Designing a minibinder for Cas2

The starting design is a helical minibinder of 86 residues that lays its second and third helices across the strands and adjoining loops of a bacterial Cas2, a CRISPR-associated endoribonuclease. All structures and binding outcomes described here are computed predictions, not measurements.

Target sequence: MKANYLVCYDIRDEKRLVKVYQCMRRWGLHIQYSVFYCRLTRHELIELKDKLETLIDQRKDDVRVYPLPESMKVTIMGRGDRILEGVDIFLS

Starting binder sequence: SRAAARAFRAVDQVKADIRREMRENAGDKKRHYRILRKGSRKLTRLLDEVYENPEDYGEDLDDVIQYIFNGLFFIGEQLDAVARAN

The predicted pose of the binder on its target:
């Protein structure tokens, strides 16, 4: 059963930031900056968390995962391709 | 709840400030990005507060989370528009 999550991160190193961003692109819809919307099963969430842990420096970086209400409107997310173009600007 | 009312107003204020500041800085892409980044940080900070004290929001909790999310989505749309401008 899939649930909705918002994943937000603050990565202090540019090389790690790029890798985290590339990872998140495979798991969710990019909203803006370091913010992704993901629809995941519990197993997929655990898998994503494990992957992120291999990419970040846990002493310097911050990753937050917010469970969202099940009633969240998914259809407003289907246009995420437009948002993706804006995100590259915030990697600096 | 009173916390929910404050949260709704905070999101509205962030959106209003973005609209005003972007109008005041028409054509200035770097200022637009800075304005939008500031708004995004305010909304994610608000989201942290909601998740740290969810009981303060009572029956309004889900609506507050949705409203903050819609604000973040709004900012994403503005970023896309700025990125597409020449």
């Amino acid at each position: 059963m899939k649930a909705n999550y918002l994943v937000c991160y603050d990565i202090r190193d540019e090389k790690r930031l790029v890798k985290v961003y590339q990872c998140m692109r495979r798991w969710g819809l990019h909203i803006q900056y370091s913010v992704f919307y993901c629809r995941l099963t519990r197993h997929e969430l655990i898998e994503l968390k494990d992957k992120l842990e291999t990419l970040i420096d846990q002493r310097k970086d911050d990753v937050r995962v917010y469970p969202l209400p099940e009633s969240m409107k998914v259809t407003i997310m289907g246009r995420g391709d437009r948002i993706l173009e804006g995100v590259d600007i915030f990697l600096s | 709840s009173r916390a929910a009312a404050r949260a709704f107003r905070a999101v509205d204020q962030v959106k209003a400030d973005i609209r005003r500041e972007m109008r005041e800085n028409a054509g200035d892409k770097k200022r637009h990005y800075r304005i939008l980044r500031k708004g995004s940080r305010k909304l994610t900070r608000l989201l942290d507060e909601v998740y740290e004290n969810p009981e303060d929001y009572g029956e309004d909790l889900d609506d507050v989370i949705q409203y903050i999310f819609n604000g973040l989505f709004f900012i994403g749309e503005q970023l896309d528009a700025v990125a597409r401008a020449n």

Along binder helix 2, Arg37 and Ser40 meet target Tyr33 and Gln32, Asp48 forms a salt bridge with target Arg64, and Leu47 and Tyr51 rest against target Tyr66. On helix 3, Phe69 sits among target Leu6, Tyr37, Leu68 and Met72, while Asp62, Ile65 and Gln66 follow the target loop bearing Pro69 and Met72.

The first trial, Y51T, is predicted to bind worse than the start. Binder Tyr51 lies against target Tyr66 and Pro67 and hydrogen bonds to the Pro67 backbone. The shorter threonine may give up contacts that help in this setting, but the variant has no reliable placement to confirm this.

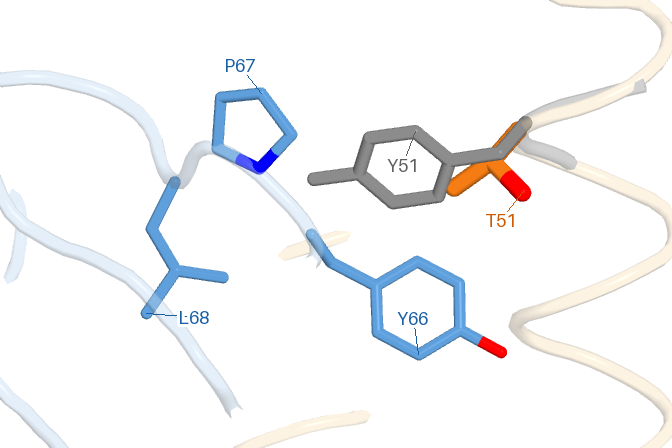
Y51T laid onto the earlier pose, with the old side chain gray, the new one orange, and target Tyr66, Pro67 and Leu68 blue. Dashes in these pictures mark polar contacts in a single prediction; the description keeps to bonds found in a majority of the models.

Trial 2 combines Y51F/D62W, and predicted affinity falls. Phenylalanine keeps the ring at binder position 51 but lacks the hydroxyl, while tryptophan puts a bulky ring where Asp62 touches target Pro69. The complex is too uncertain to interpret, and either replacement could be responsible.

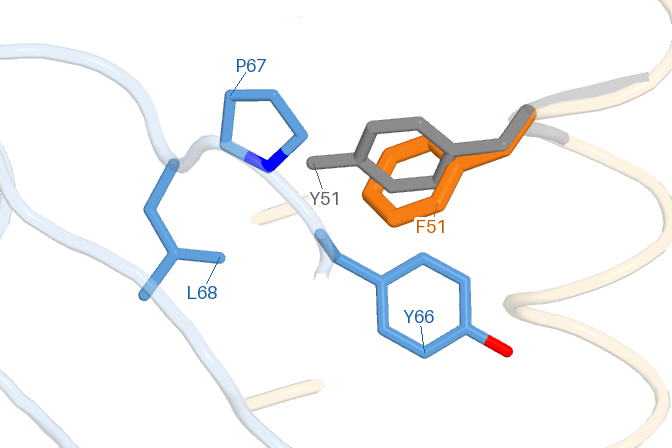
Y51F laid onto the earlier pose, beside target Tyr66, Pro67 and Leu68.

In trial 3, T44V/L79Y is favored by the calculation and becomes the current lead. Binder Thr44 only grazes target Arg64 and Tyr66, whereas valine, similar in size but nonpolar, settles against target Cys8. Tyr79 keeps the leucine's contacts with target Gln32 and Tyr33. Elsewhere, binder Phe69 reaches target Ile31 and binder Asp80 pairs with target Arg82, although backbone hydrogen bonds to target Tyr33 disappear. Better nonpolar packing is a plausible cause, but neither replacement can be credited alone.

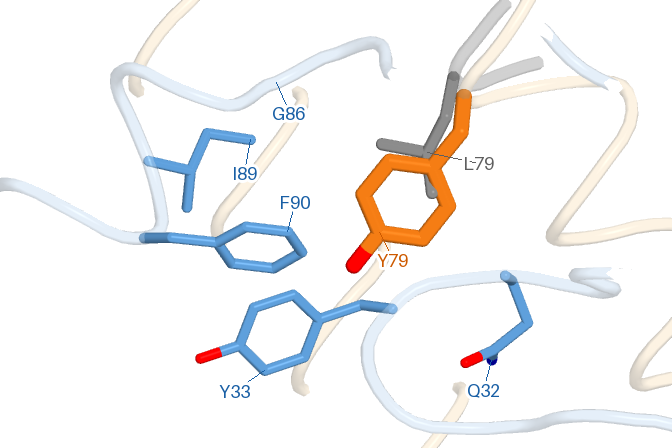
L79Y with target Gln32, Tyr33, Ile89 and Phe90.

Trial 4, L47N/Y79V, is predicted to bind far worse than the current lead. Asparagine puts a polar amide where binder Leu47 covers target Tyr66, and valine shortens the side chain facing target Gln32 and Tyr33. Either could weaken packing, though no dependable pose emerges.

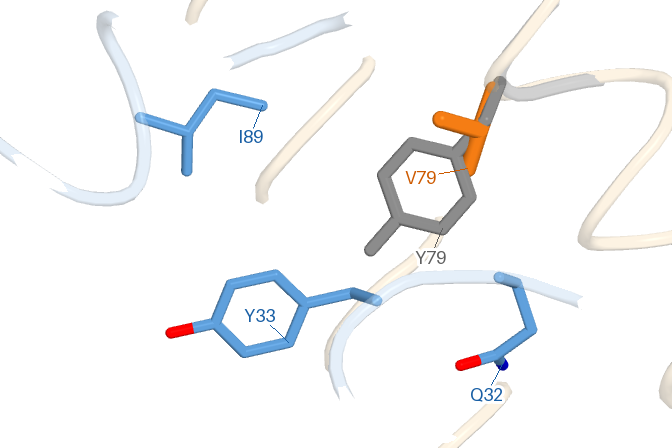
Y79V laid onto the earlier pose, near target Gln32, Tyr33 and Ile89.

Trial 5 applies Y51T to the current lead, and predicted affinity falls sharply. Binder Tyr51 still contacts target Tyr66 and Pro67 in the lead, and the threonine variant cannot be placed with confidence. This version of the interface appears to depend on the tyrosine.

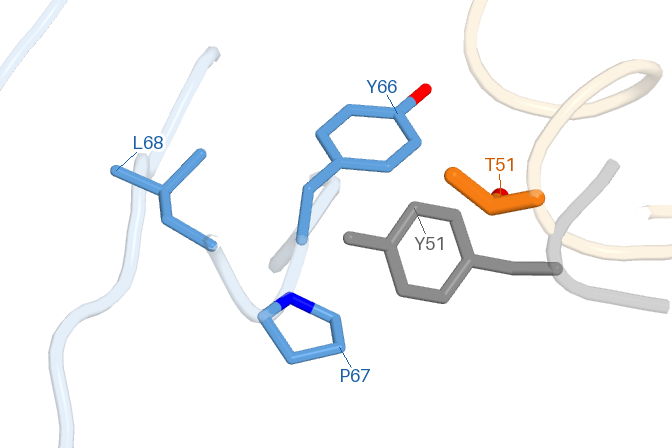
Y51T beside target Tyr66, Pro67 and Leu68.

L47P, in trial 6, is expected to hurt. Proline lacks the backbone hydrogen that a helix uses for its internal bonds, so it may distort helix 2 as well as remove the leucine's contact with target Tyr66. The binding geometry remains unresolved.

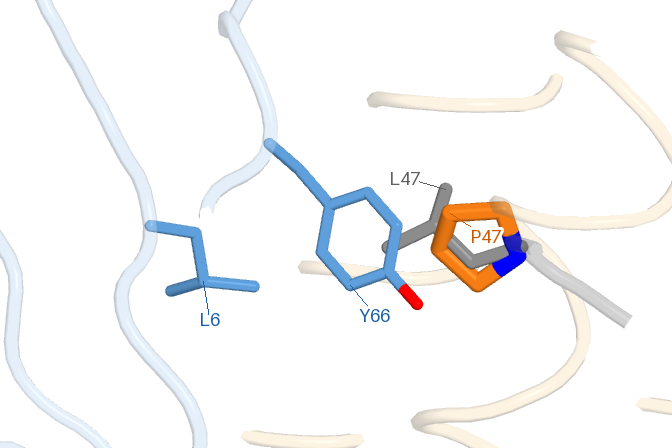
L47P with target Leu6 and Tyr66.

The calculation disfavors S40N in trial 7. Binder Ser40 hydrogen bonds to target Gln32. Asparagine can also form hydrogen bonds, but its larger amide may not fit the same spacing, an inference that the uncertain pose cannot confirm.

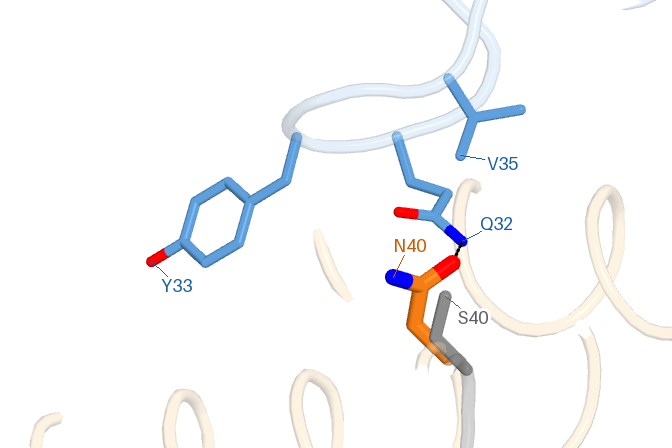
S40N near target Gln32, Tyr33 and Val35.

With L72F in trial 8, predicted affinity rises, and the replacement is kept. On helix 3, Leu72 scarcely reaches the target strands, whereas phenylalanine presses against target Leu6, Gln32 and Val35. The larger ring probably fills spare room over this largely nonpolar patch. Binder Arg37 also gains a salt bridge to target Asp10, while binder Phe69 loses touch with target Ile31.

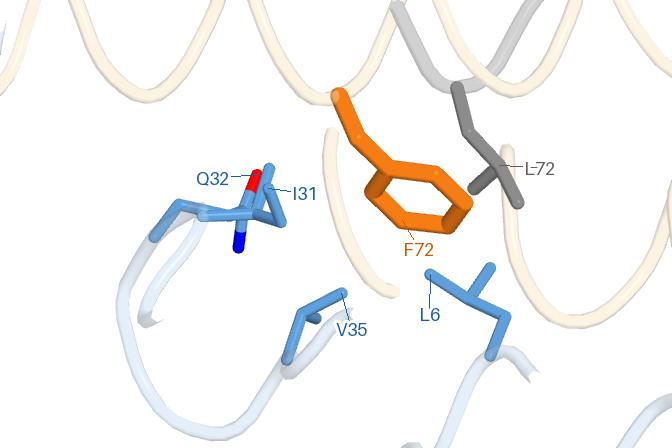
L72F with target Leu6, Ile31, Gln32 and Val35.

Trial 9 makes D62E, which is predicted to bind worse. Near the start of helix 3, glutamate retains the aspartate's contact with target Pro69 and adds a hydrogen bond to target Ser71. The contacts do not explain the decline, and an added hydrogen bond is evidently no guarantee of improvement.

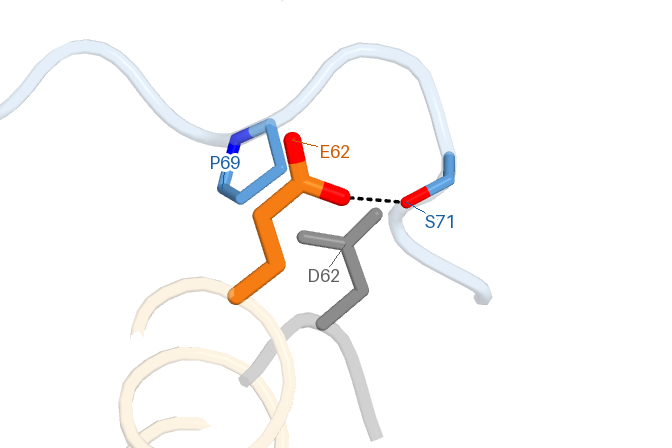
D62E beside target Pro69 and Ser71.

In trial 10, R37V lowers predicted affinity. Valine still touches target Tyr33 from helix 2, but it cannot reproduce the arginine's salt bridge with target Asp10. Losing that charge pair may account for the result, as may valine's weaker preference for helices.

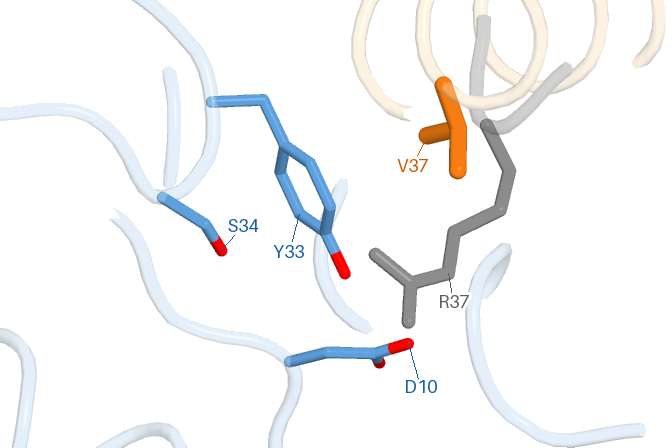
R37V with target Asp10, Tyr33 and Ser34.

Trial 11, R37T/F72I, is strongly disfavored by the calculation. Threonine removes the charge facing target Asp10, and isoleucine removes the ring covering target Leu6, Gln32 and Val35. Both losses could matter, but they come together and yield no trustworthy model of the complex.

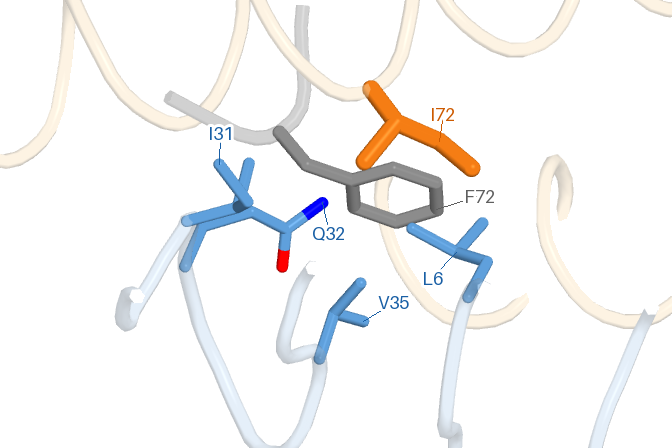
F72I near target Leu6, Ile31, Gln32 and Val35.

F73V, in trial 12, is expected to help and joins the current lead. Binder Phe73 contacts target Ile31, Ile76 and Ile89, whereas valine only brushes the first two. However, binder Phe69 regains target Ile31, and binder Gln66 now lies against target Lys73. The smaller side chain may let its neighbors on helix 3 sit more closely.

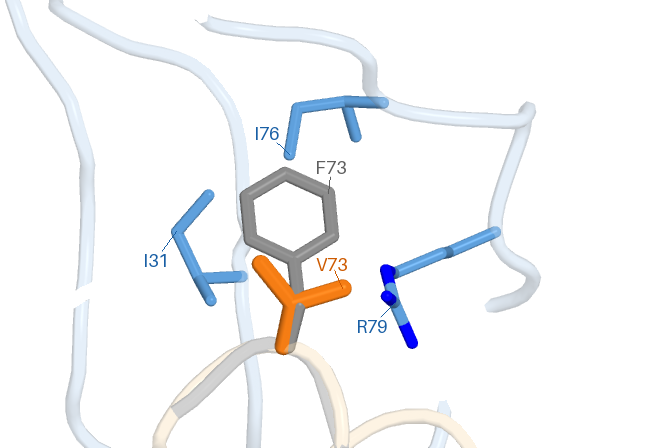
F73V with the old binder laid onto the new pose, near target Ile31, Ile76 and Arg79.

Trial 13 applies Y51T to this lead, and predicted affinity rises, so the threonine is carried forward. It keeps contact with target Tyr66 but gives up both the packing and the backbone hydrogen bond at target Pro67. These contacts do not explain the gain. Since trial 5 the lead has acquired L72F and F73V, so a better seated helix 3 may have changed what position 51 needs to supply.

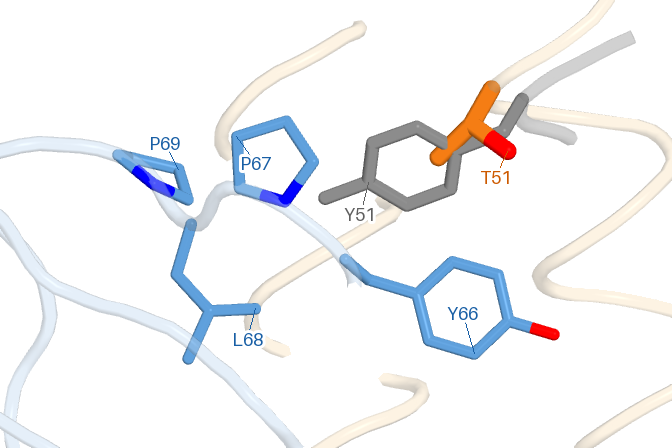
Y51T with target Tyr66, Pro67, Leu68 and Pro69.

In trial 14, L47I/Y79E is predicted to bind better and becomes the current lead. Isoleucine preserves the nonpolar contact with target Tyr66. Glutamate still lies along target Gln32 and Tyr33 and adds a hydrogen bond to the latter's backbone, although binder Arg37 and Arg41 lose their salt bridges to target Asp10. The new bond may contribute, but the two replacements are not tested separately.

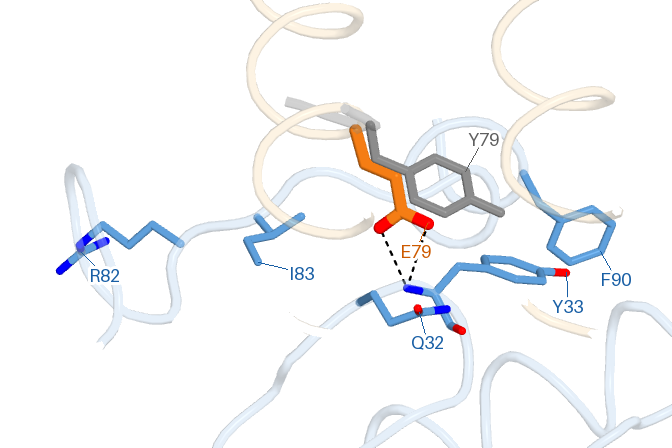
Y79E with target Gln32, Tyr33 and Arg82.

Trial 15 introduces Q66D/I75L, and predicted affinity falls steeply. Binder Gln66 rests on target Met72 and Lys73 and hydrogen bonds to the Lys73 backbone, while the shorter aspartate hardly reaches either. Leu75 touches target Gln32 as isoleucine does, but binder Phe72 loses that residue and binder Glu79 loses its packing against target Tyr33. A salt bridge gained between binder Asp80 and target Arg82 apparently cannot compensate. Either replacement may drive the loss.

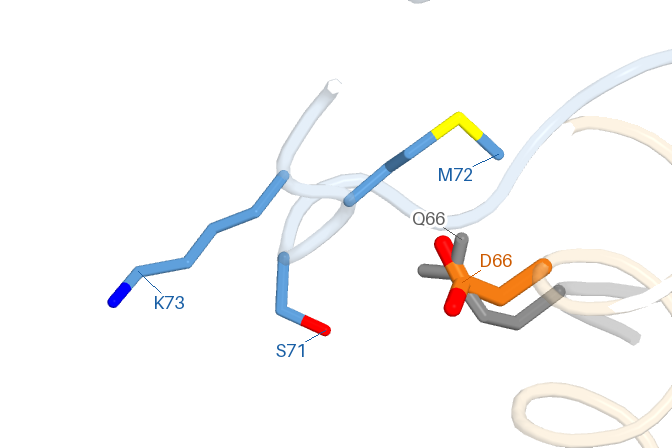
Q66D beside target Ser71, Met72 and Lys73.

F72Q/R84E, in trial 16, is expected to hurt greatly. Glutamine puts a polar amide where the binder's ring covers target Leu6 and Val35, and glutamate reverses a charge that only skirts target Arg82. Loss of the ring seems the likelier cause, but it is not isolated, and the variant has no reliable pose.

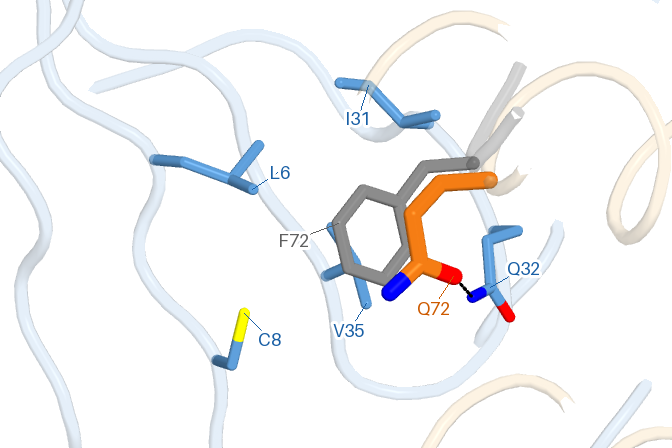
F72Q with target Leu6, Cys8, Ile31, Gln32 and Val35.

The best design overall comes from trial 14. It differs from the start by T44V/L47I/Y51T/L72F/F73V/L79E, has a confidently modelled interface, and is predicted to bind far better.

Final binder sequence: SRAAARAFRAVDQVKADIRREMRENAGDKKRHYRILRKGSRKLVRLIDEVTENPEDYGEDLDDVIQYIFNGFVFIGEQEDAVARAN

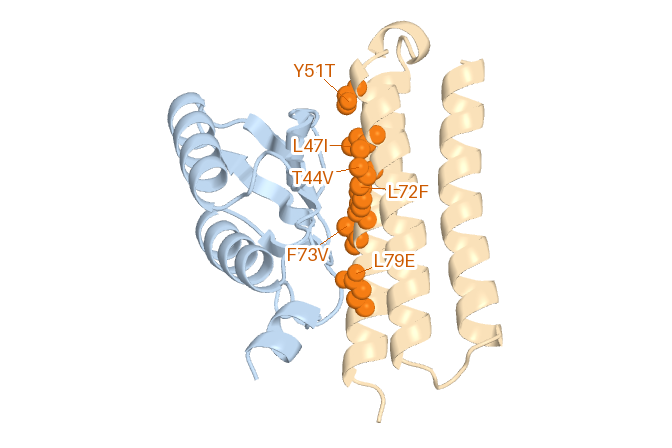
The whole final complex, with the target pale blue, the binder pale orange, and side chains that differ from the start as orange spheres.

Against this face of Cas2, the predictions favor a nonpolar center spread over two helices. On helix 3, aromatic rings at binder positions 69 and 72 cover the patch around target Leu6, Ile31 and Val35, with a smaller valine preferred beside them at 73. On helix 2, the best design has valine at 44 against target Cys8 and an aliphatic side chain at 47 against target Tyr66. Position 51 depends on its setting, with threonine favored over tyrosine only in the design that already carries Phe72 and Val73.

Around that center, the favored design uses polar side chains of suitable reach: Ser40 to target Gln32, Gln66 to the backbone of target Lys73, and Glu79 to the backbone of target Tyr33. Binder Arg37 lies against that same tyrosine, and binder Asp48, never varied, pairs with target Arg64. The predictions argue against proline at 47, valine at 37, asparagine at 40 and glutamate at 62. On the less direct evidence of paired replacements, they also discourage making position 47 polar, shortening Gln66 or removing the ring at 72.